# Shaping a minibinder against an oyster C1q domain protein

The target was a C1q domain-containing protein from oysters (Ostreidae), possibly one domain of a longer chain, and the binder was an 84-residue miniprotein. All structures and binding effects described here were computed, and none was tested by experiment.

Target sequence: MQEKATIFAVLTILITVLHQGLSTPAIGFSASLSRDTHLGDNHAIKYDKVLTNYGYGYNKWSGHFKAPRKGLYMFSCTVMAYSGDNISVAMVKNHHVMMYVYSDYSAYDTGAASVVLAMKRGDRVWIRRNGHGRYLHGVYNIFSGFLISENI

Starting binder: MKLKRQLVGKFTIDDDDETLYLIAFEVDGKYYAGAIFDKSDLDIDAILSNDDNLIEFESKEDWEKFLDLNKDEFKKFNKKYKKK

The predicted pose of the binder on its target:
């Protein structure tokens, strides 16, 4: 009698703990530019067309994603300069460049990259112009990210 | 319109080149965030009328999570607007 009740309580606790890990609310965003946009010297790209923003970590006014929870995240970026221009941008975590993304002078040339990053709650990821100002070719520019797992 | 809570957060963007004021507020049981670039432009009615510059949260819980995520910015410039 006492042994069965103890085993049941332990199993209930174990199932509850496992379900807490499996029940984590989604965190993820995708945002693009609604129109051709001038991007100033070393400024953030402020993707204004928000397609998805579960967890509300992406701020369209700053262009920054701020991690709502610690964890392992995937980020991706596609960049296209206005026709006849090239562009280099940096994917930045807080104040540190993680990688560069580049598109060349050819019309509709597109640079793209993906990165997996460990994030603390409140860490920021954003896309920065690497150099002097450039026009971006509108809807062809996308920034996305999502939480893979909190368990890190 | 019944404005119950308003919080203002100052954000420095583009490495101090531009200041953004994020406005989080509750009106008529709904929860919002908006933005202005000059704090003299703070006008809840104007912010509500511009859907392109306004986020409506699906729940109070989501809005409170958003406040907590940005709490350092909101601590600096918390203001309450109460109508008597």
């Amino acid at each position: 009698m006492q042994e069965k009740a103890t085993i049941f309580a332990v199993l209930t606790i174990l199932i509850t703990v496992l379900h807490q890990g499996l029940s984590t609310p989604a965190i993820g965003f995708s945002a693009s530019l609604s129109r051709d946009t001038h991007l100033g010297d070393n400024h953030a790209i402020k993707y204004d067309k928000v397609l998805t923003n579960y967890g509300y970590g992406y701020n369209k006014w700053s262009g920054h994603f701020k991690a709502p929870r610690k964890g392992l995240y995937m980020f991706s970026c596609t960049v296209m300069a206005y026709s006849g221009d090239n562009i280099s941008v940096a994917m930045v975590k807080n104040h540190h460049v993680m990688m560069y993304v580049y598109s060349d002078y050819s019309a509709y040339d597109t640079g793209a990259a993906s990165v997996v990053l460990a994030m603390k709650r409140g860490d920021r990821v954003w896309i920065r112009r690497n150099g002097h100002g450039r026009y971006l070719h509108g809807v062809y520019n996308i920034f996305s990210g999502f939480l893979i797992s909190e368990n890190i | 319109m019944k404005l119950k809570r308003q919080l203002v957060g100052k954000f420095t963007i583009d490495d101090d080149d531009e200041t953004l004021y994020l406005i989080a507020f509750e009106v008529d049981g709904k929860y919002y965030a908006g933005a202005i670039f000059d704090k003299s432009d703070l006008d809840i009615d104007a912010i509500l009328s511009n859907d392109d510059n306004l986020i409506e949260f699906e729940s109070k819980e989501d809005w409170e999570k958003f406040l907590d995520l940005n709490k350092d910015e909101f601590k600096k410039f918390n203001k309450k607007y109460k109508k008597k």

In the starting model, binder Leu20, Leu22, Ala35, Asn53 and Ile55 gathered around target Trp61, while binder Phe57 and Asp62 lay against target Tyr56. Binder Asp14 paired with target Lys46, and the binder's second helix met target Lys66, Pro68, Arg121 and Arg124. Each candidate carried substitutions in the best binder so far, called the parent, and was compared with it.

## 1. Glu18 to Ile and Phe57 to Asp

Binder Glu18, in the second strand, grazed target Lys46, and loop residue Phe57 rested on target Tyr56. The candidate came out far behind in the prediction, with no reliable placement on the target. Losing either the acid or the aromatic ring could have been responsible.

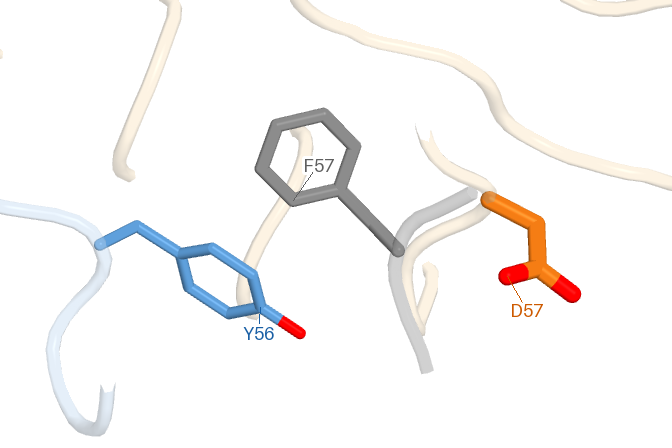
Phe57 to Asp overlaid on the parent's pose near target Tyr56, with the old side chain gray, the new one orange and the target blue. Only one of the repeated predictions is pictured each time, with dashes for its possible hydrogen bonds; a bond that most other predictions lack is treated as absent in the text.

## 2. Phe11 to Leu and Lys39 to Glu

Phe11, in the first strand, brushed target Asn59 and Arg124, while Lys39 had no lasting contact. The pair was predicted to strengthen binding and was carried forward. Leu11 only skimmed target Ser62 and Arg124, and Glu39 remained unengaged, so the contacts did not explain the gain.

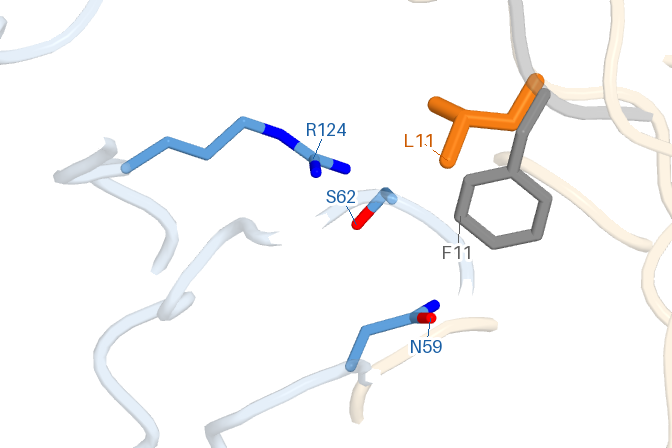
Phe11 to Leu with target Asn59, Ser62 and Arg124.

## 3. Glu18 to Lys and Asp62 to Ile

In this parent, Glu18 formed a salt bridge with target Lys46, and Asp62 lay against target Tyr56. The substitutions were expected to reduce affinity sharply, and no dependable pose emerged. Lys18 probably repelled its former partner, although Ile62 may have contributed.

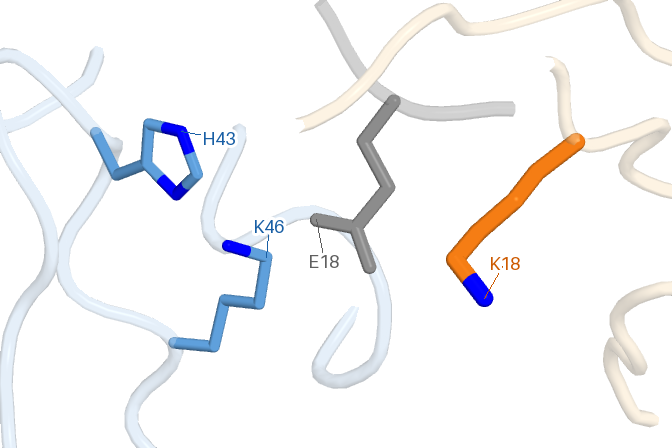
Glu18 to Lys overlaid on the parent's pose near target His43 and Lys46.

## 4. Asp14 to Glu, Asp15 to Glu and Phe37 to Lys

Asp14 hydrogen-bonded to target His43 and the Ala44 backbone and paired with Lys46. Asp15 paired with target Arg128, and Phe37 grazed target Trp61. This candidate came out ahead in the prediction and became the parent.

Glu14 now only brushed target His95, while binder Asp16 took over the bonds to Ala44 and Lys46. Glu15 lay against target Ala44 and Trp126 and hydrogen-bonded to His64, and Lys37 made no stable contact. The rearranged acidic loop may have fitted better, but no single substitution could be credited.

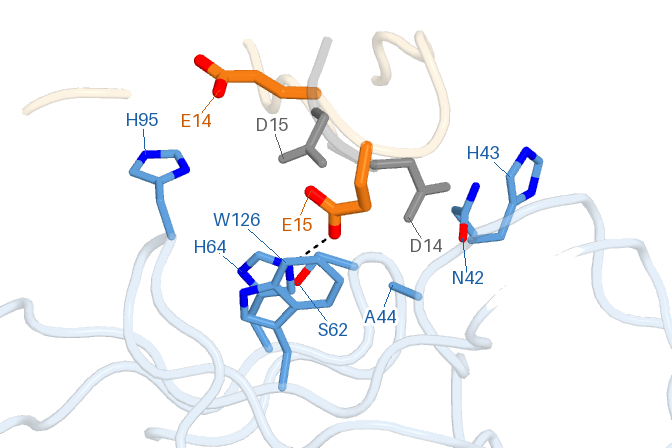
Asp14 to Glu and Asp15 to Glu with target residues including His43, Ala44, His64, His95 and Trp126.

## 5. Leu20 to Ile

Leu20, in the second strand, lightly touched target Trp61. Predicted binding was essentially unchanged, so the parent stayed. Ile20 sat more closely against the ring, but the two similar hydrophobic side chains apparently served equally well.

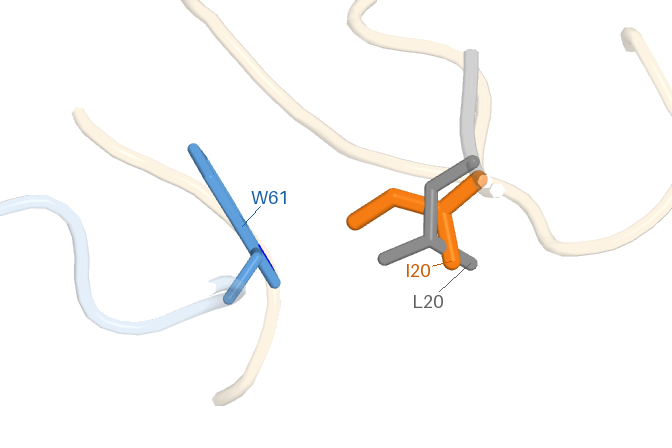
Leu20 to Ile beside target Trp61.

## 6. Ser49 to Lys

Ser49, in the first helix, had no persistent target contact. The candidate finished level with the parent in the prediction. Lys49 also stayed clear, and a contact between binder Ile13 and target Lys46 brought no evident benefit.

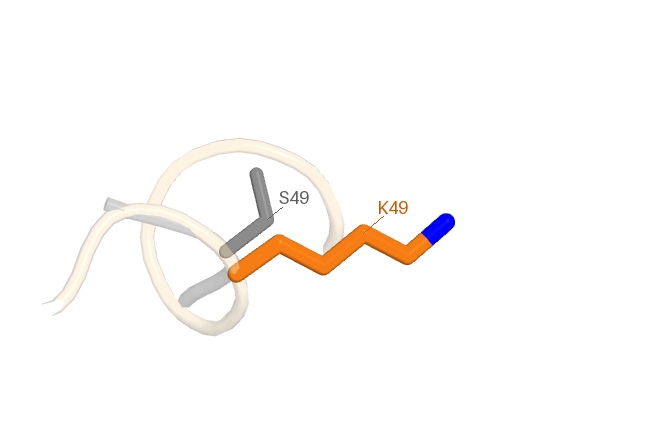
Ser49 to Lys, with no target residue near enough to draw.

## 7. Asp16 to Glu

Asp16 lay against target His43, hydrogen-bonded to the Ala44 backbone and paired with Lys46. Little change in affinity was expected, and Asp16 was retained. Glu16 kept the His43 contact and salt bridge, while both it and Glu15 lost hold of Ala44. Charge seemed to matter more than length here.

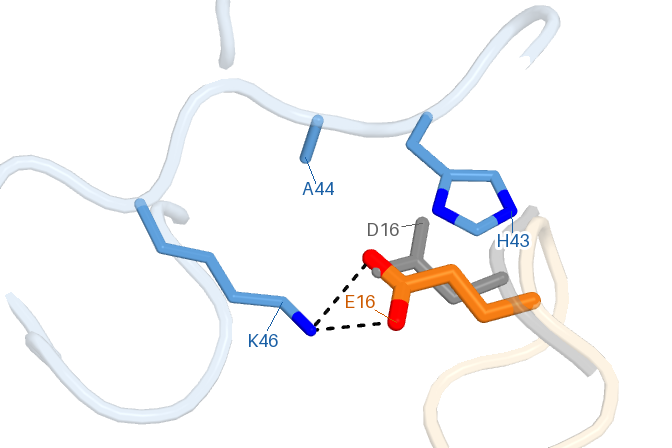
Asp16 to Glu with target His43, Ala44 and Lys46.

## 8. Glu18 to Arg

The salt-bridge partner of target Lys46 was now replaced on its own. Binding was predicted to weaken greatly, and the binder could not be placed with confidence. Turning an attraction into a repulsion between positive charges was the likely cause, consistent with candidate 3.

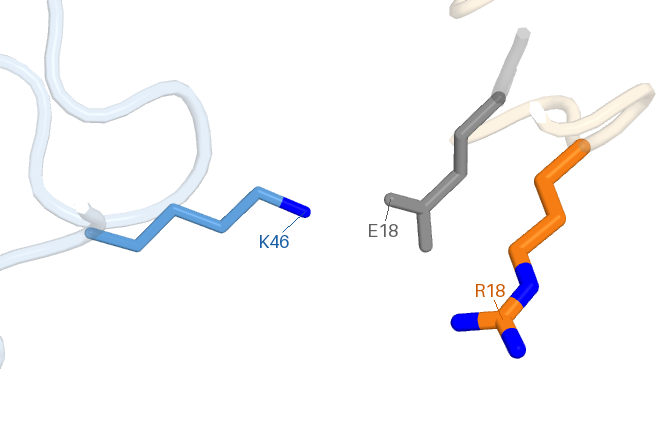
Glu18 to Arg overlaid on the parent's pose beside target Lys46.

## 9. Ile55 to Tyr

Loop residue Ile55 rested on target Trp61. The prediction put this candidate about even with the parent, which was kept. Tyr55 leaned on target Tyr56 instead, and the backbone of binder Leu54 hydrogen-bonded to target Lys60, perhaps offsetting the lost packing.

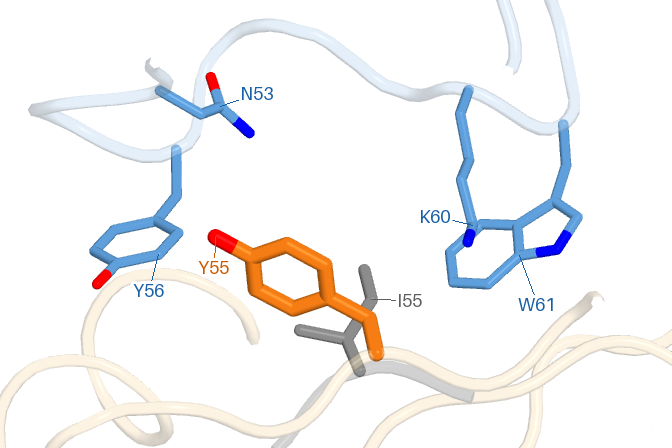
Ile55 to Tyr with target Asn53, Tyr56, Lys60 and Trp61.

## 10. Leu69 to Glu

Leu69, in the second helix, nestled against target Lys66 and Pro68, with a backbone hydrogen bond to Lys66. A large loss of affinity was expected from this substitution.

Glu69 kept the backbone bond and Pro68 contact but no longer lay along Lys66. Binder Asp68 and Glu73 lost their salt bridges to target Arg121 and Lys66, binder Asn53 lost its bond to target Trp61, and binder Lys71 approached the like-charged Arg121. New contacts with target Arg35 and Trp61 did not compensate. Leucine probably seated the helix by covering the hydrocarbon stem of Lys66, a job poorly suited to an acid.

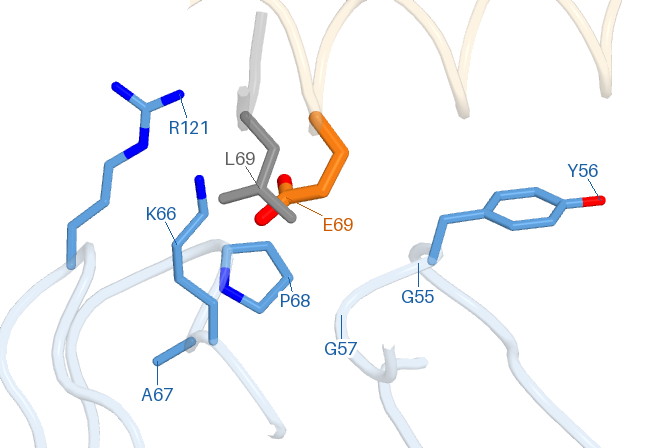
Leu69 to Glu with target residues including Lys66, Pro68 and Arg121.

## 11. Gly34 to Gln

Gly34, in the third strand, made only glancing contact with target Trp61. The candidate was neither ahead nor behind in the prediction and was set aside. Gln34 engaged the ring just as lightly, despite its length.

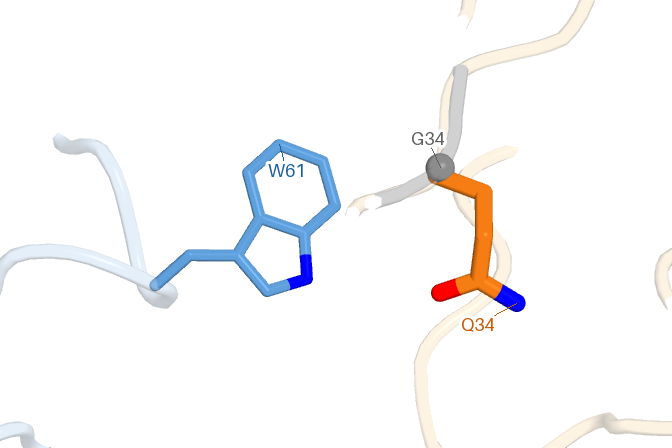
Gly34 to Gln near target Trp61.

## 12. Phe66 to Trp

Binder Phe66, in the second helix, had no consistent contact with the target. The substitution was expected to enhance affinity and joined the parent. Trp66 reached target Tyr56, as did binder Ile55 and, through a backbone hydrogen bond, Glu58. The larger ring plausibly filled a gap and helped enclose the tyrosine.

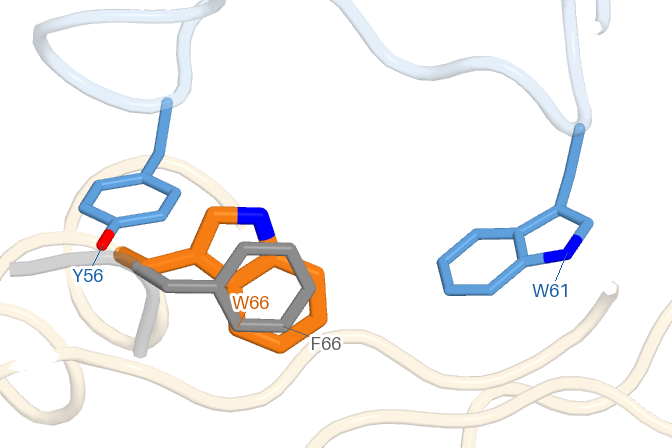
Phe66 to Trp with target Tyr56 and Trp61.

## 13. Glu15 to Asp and Ile44 to Lys

Glu15 touched target Ala44 and Trp126 and hydrogen-bonded to His64, whereas binder Ile44, in the first helix, lacked a regular partner. This candidate fell behind in the prediction. Asp15 kept His64 and Trp126 but lost Ala44, Lys44 stayed unengaged, and binder Asn53 lost its bond to target Trp61. Shorter reach at position 15 or a disturbed helix could each have contributed.

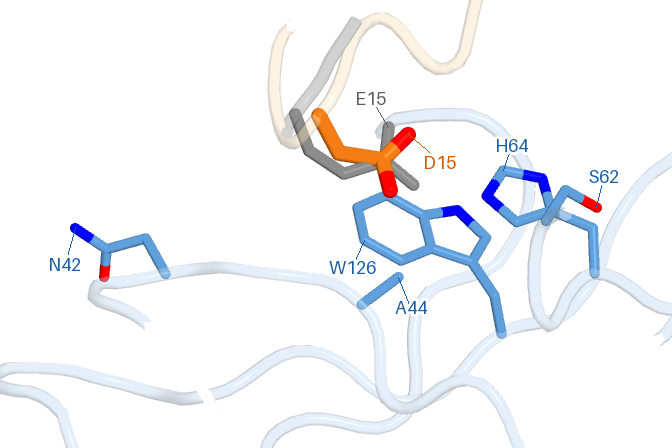
Glu15 to Asp with target residues including Ala44, His64 and Trp126.

## 14. Asp16 to Glu

This substitution was revisited in the parent carrying Trp66, where Asp16 still engaged target His43, Ala44 and Lys46. Predicted affinity again held steady. As before, Glu16 preserved the salt bridge and His43 contact while the loop let go of Ala44.

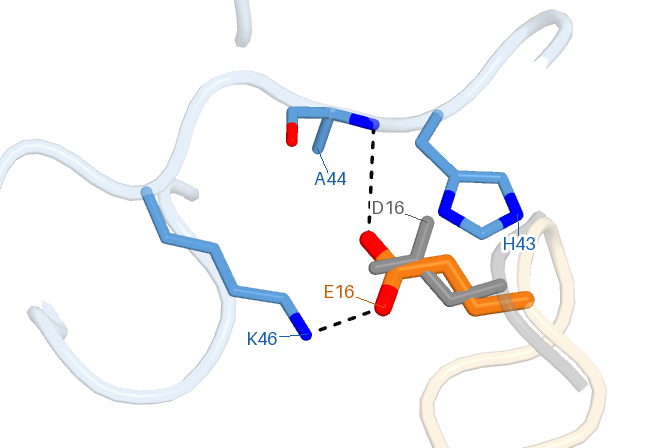
Asp16 to Glu beside target His43, Ala44 and Lys46.

## 15. Glu18 to Gly, Phe57 to Ile and Asp68 to Glu

Glu18 paired with target Lys46, Phe57 rested on target Tyr56, and Asp68 paired with target Arg121. Together the substitutions were predicted to weaken binding. Ile57 and Glu68 kept their partners, but Gly18 had none. Binder Leu20 gained target Ser62, while Leu22, Asp52 and Asn70 lost target Trp61, Lys60 and Lys66, respectively. The missing acid was a plausible cause, though it was not isolated.

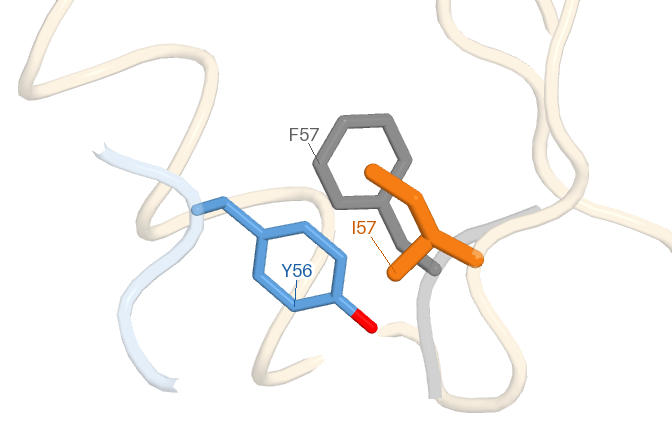
Phe57 to Ile beside target Tyr56.

## 16. Gly34 to Ser

Gly34 still sat at the fringe of target Trp61. Serine came out ahead in the prediction and was adopted. It too only skimmed the ring, so contacts offered no explanation. A small side chain may have steadied the strand, though glutamine had given no such gain in an earlier parent.

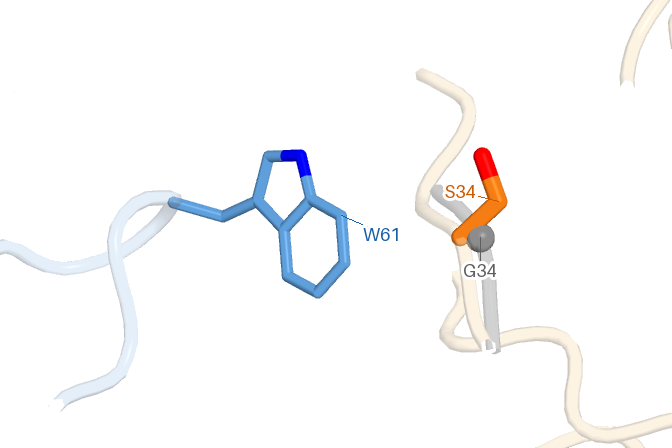
Gly34 to Ser near target Trp61.

## 17. Lys75 to Glu

Lys75, in the second helix, made no sustained target contact. Reversing its charge left expected affinity about the same, and the parent stood. Glu75 likewise found no partner, which probably explained the indifference.

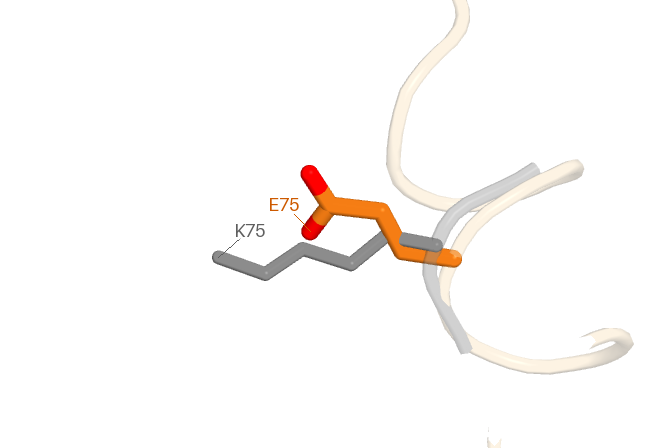
Lys75 to Glu, with no target residue within drawing range.

## 18. Asp16 to Glu

With Ser34 in place, Asp16 still contacted target His43, Ala44 and Lys46. The prediction once more showed no clear difference, and Asp16 stayed. Glu16 held His43 and Lys46, and the loop's Ala44 contacts again appeared dispensable.

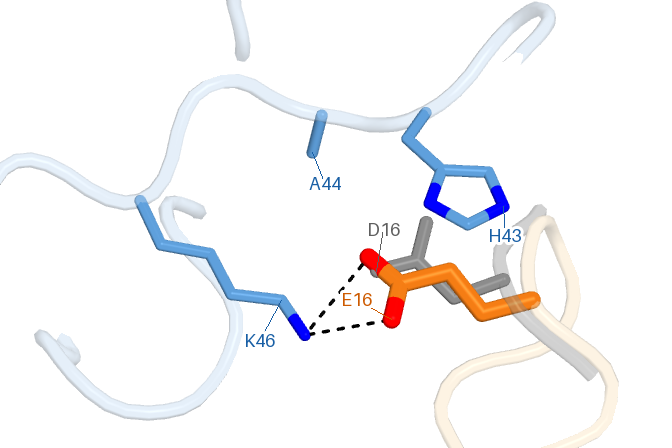
Asp16 to Glu alongside target His43, Ala44 and Lys46.

## 19. Glu58 to Lys

Loop residue Glu58 hydrogen-bonded to target Tyr56 through its backbone. Binding was predicted to be much the same, so the substitution was not kept. Lys58 made the same bond, as suits a main-chain interaction.

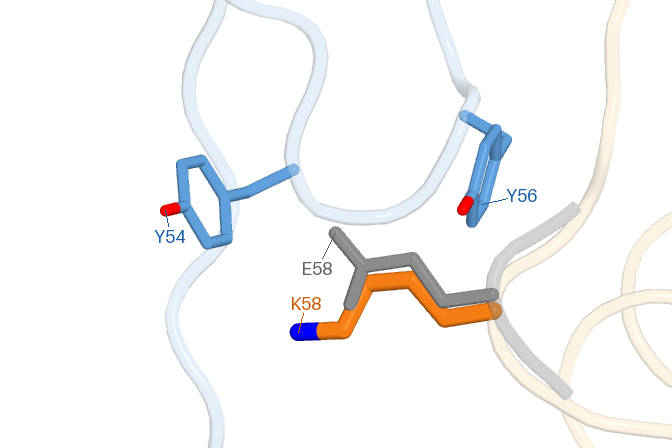
Glu58 to Lys with target Tyr54 and Tyr56.

## The final design and what the target favors

Candidate 16 was the best overall, far ahead of the start in the prediction and with a confidently modeled interface. It carried Leu11, Glu14, Glu15, Ser34, Lys37, Glu39 and Trp66.

Final binder: MKLKRQLVGKLTIEEDDETLYLIAFEVDGKYYASAIKDESDLDIDAILSNDDNLIEFESKEDWEKWLDLNKDEFKKFNKKYKKK

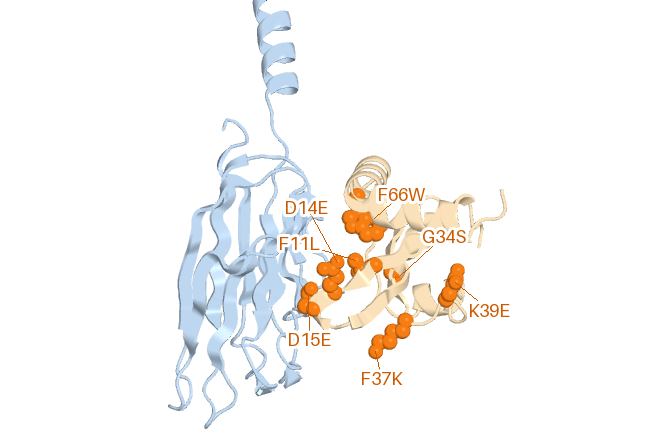
The final complex, with the target pale blue, the binder pale orange and side chains that differ from the start as orange spheres.

The predictions favored hydrophobic cover for the target's Trp61 and Tyr56. Binder Leu20, Leu22, Ala35 and Ile55 surrounded Trp61, with a hydrogen bond from Asn53, while Ile55, Phe57, Asp62 and Trp66 met Tyr56. Tryptophan was preferred to phenylalanine at binder position 66, and serine to glycine at 34.

Around this center, the models favored acids facing the target's positive charges: Glu18 and either Asp or Glu at 16 for Lys46, Asp68 for Arg121, and Glu73 for Lys66. Binder Glu15 reached target His64 and Trp126, and hydrophobic Leu69 suited target Lys66 and Pro68. Changes of charge at binder positions 49, 58 and 75 made little difference.

The clearest things to avoid were a positive charge at binder position 18 and an acid at 69. Every candidate lacking Glu18 fell behind in the prediction, while replacements of Phe57 and Asp62 were tried only alongside its loss, leaving their own effects unresolved.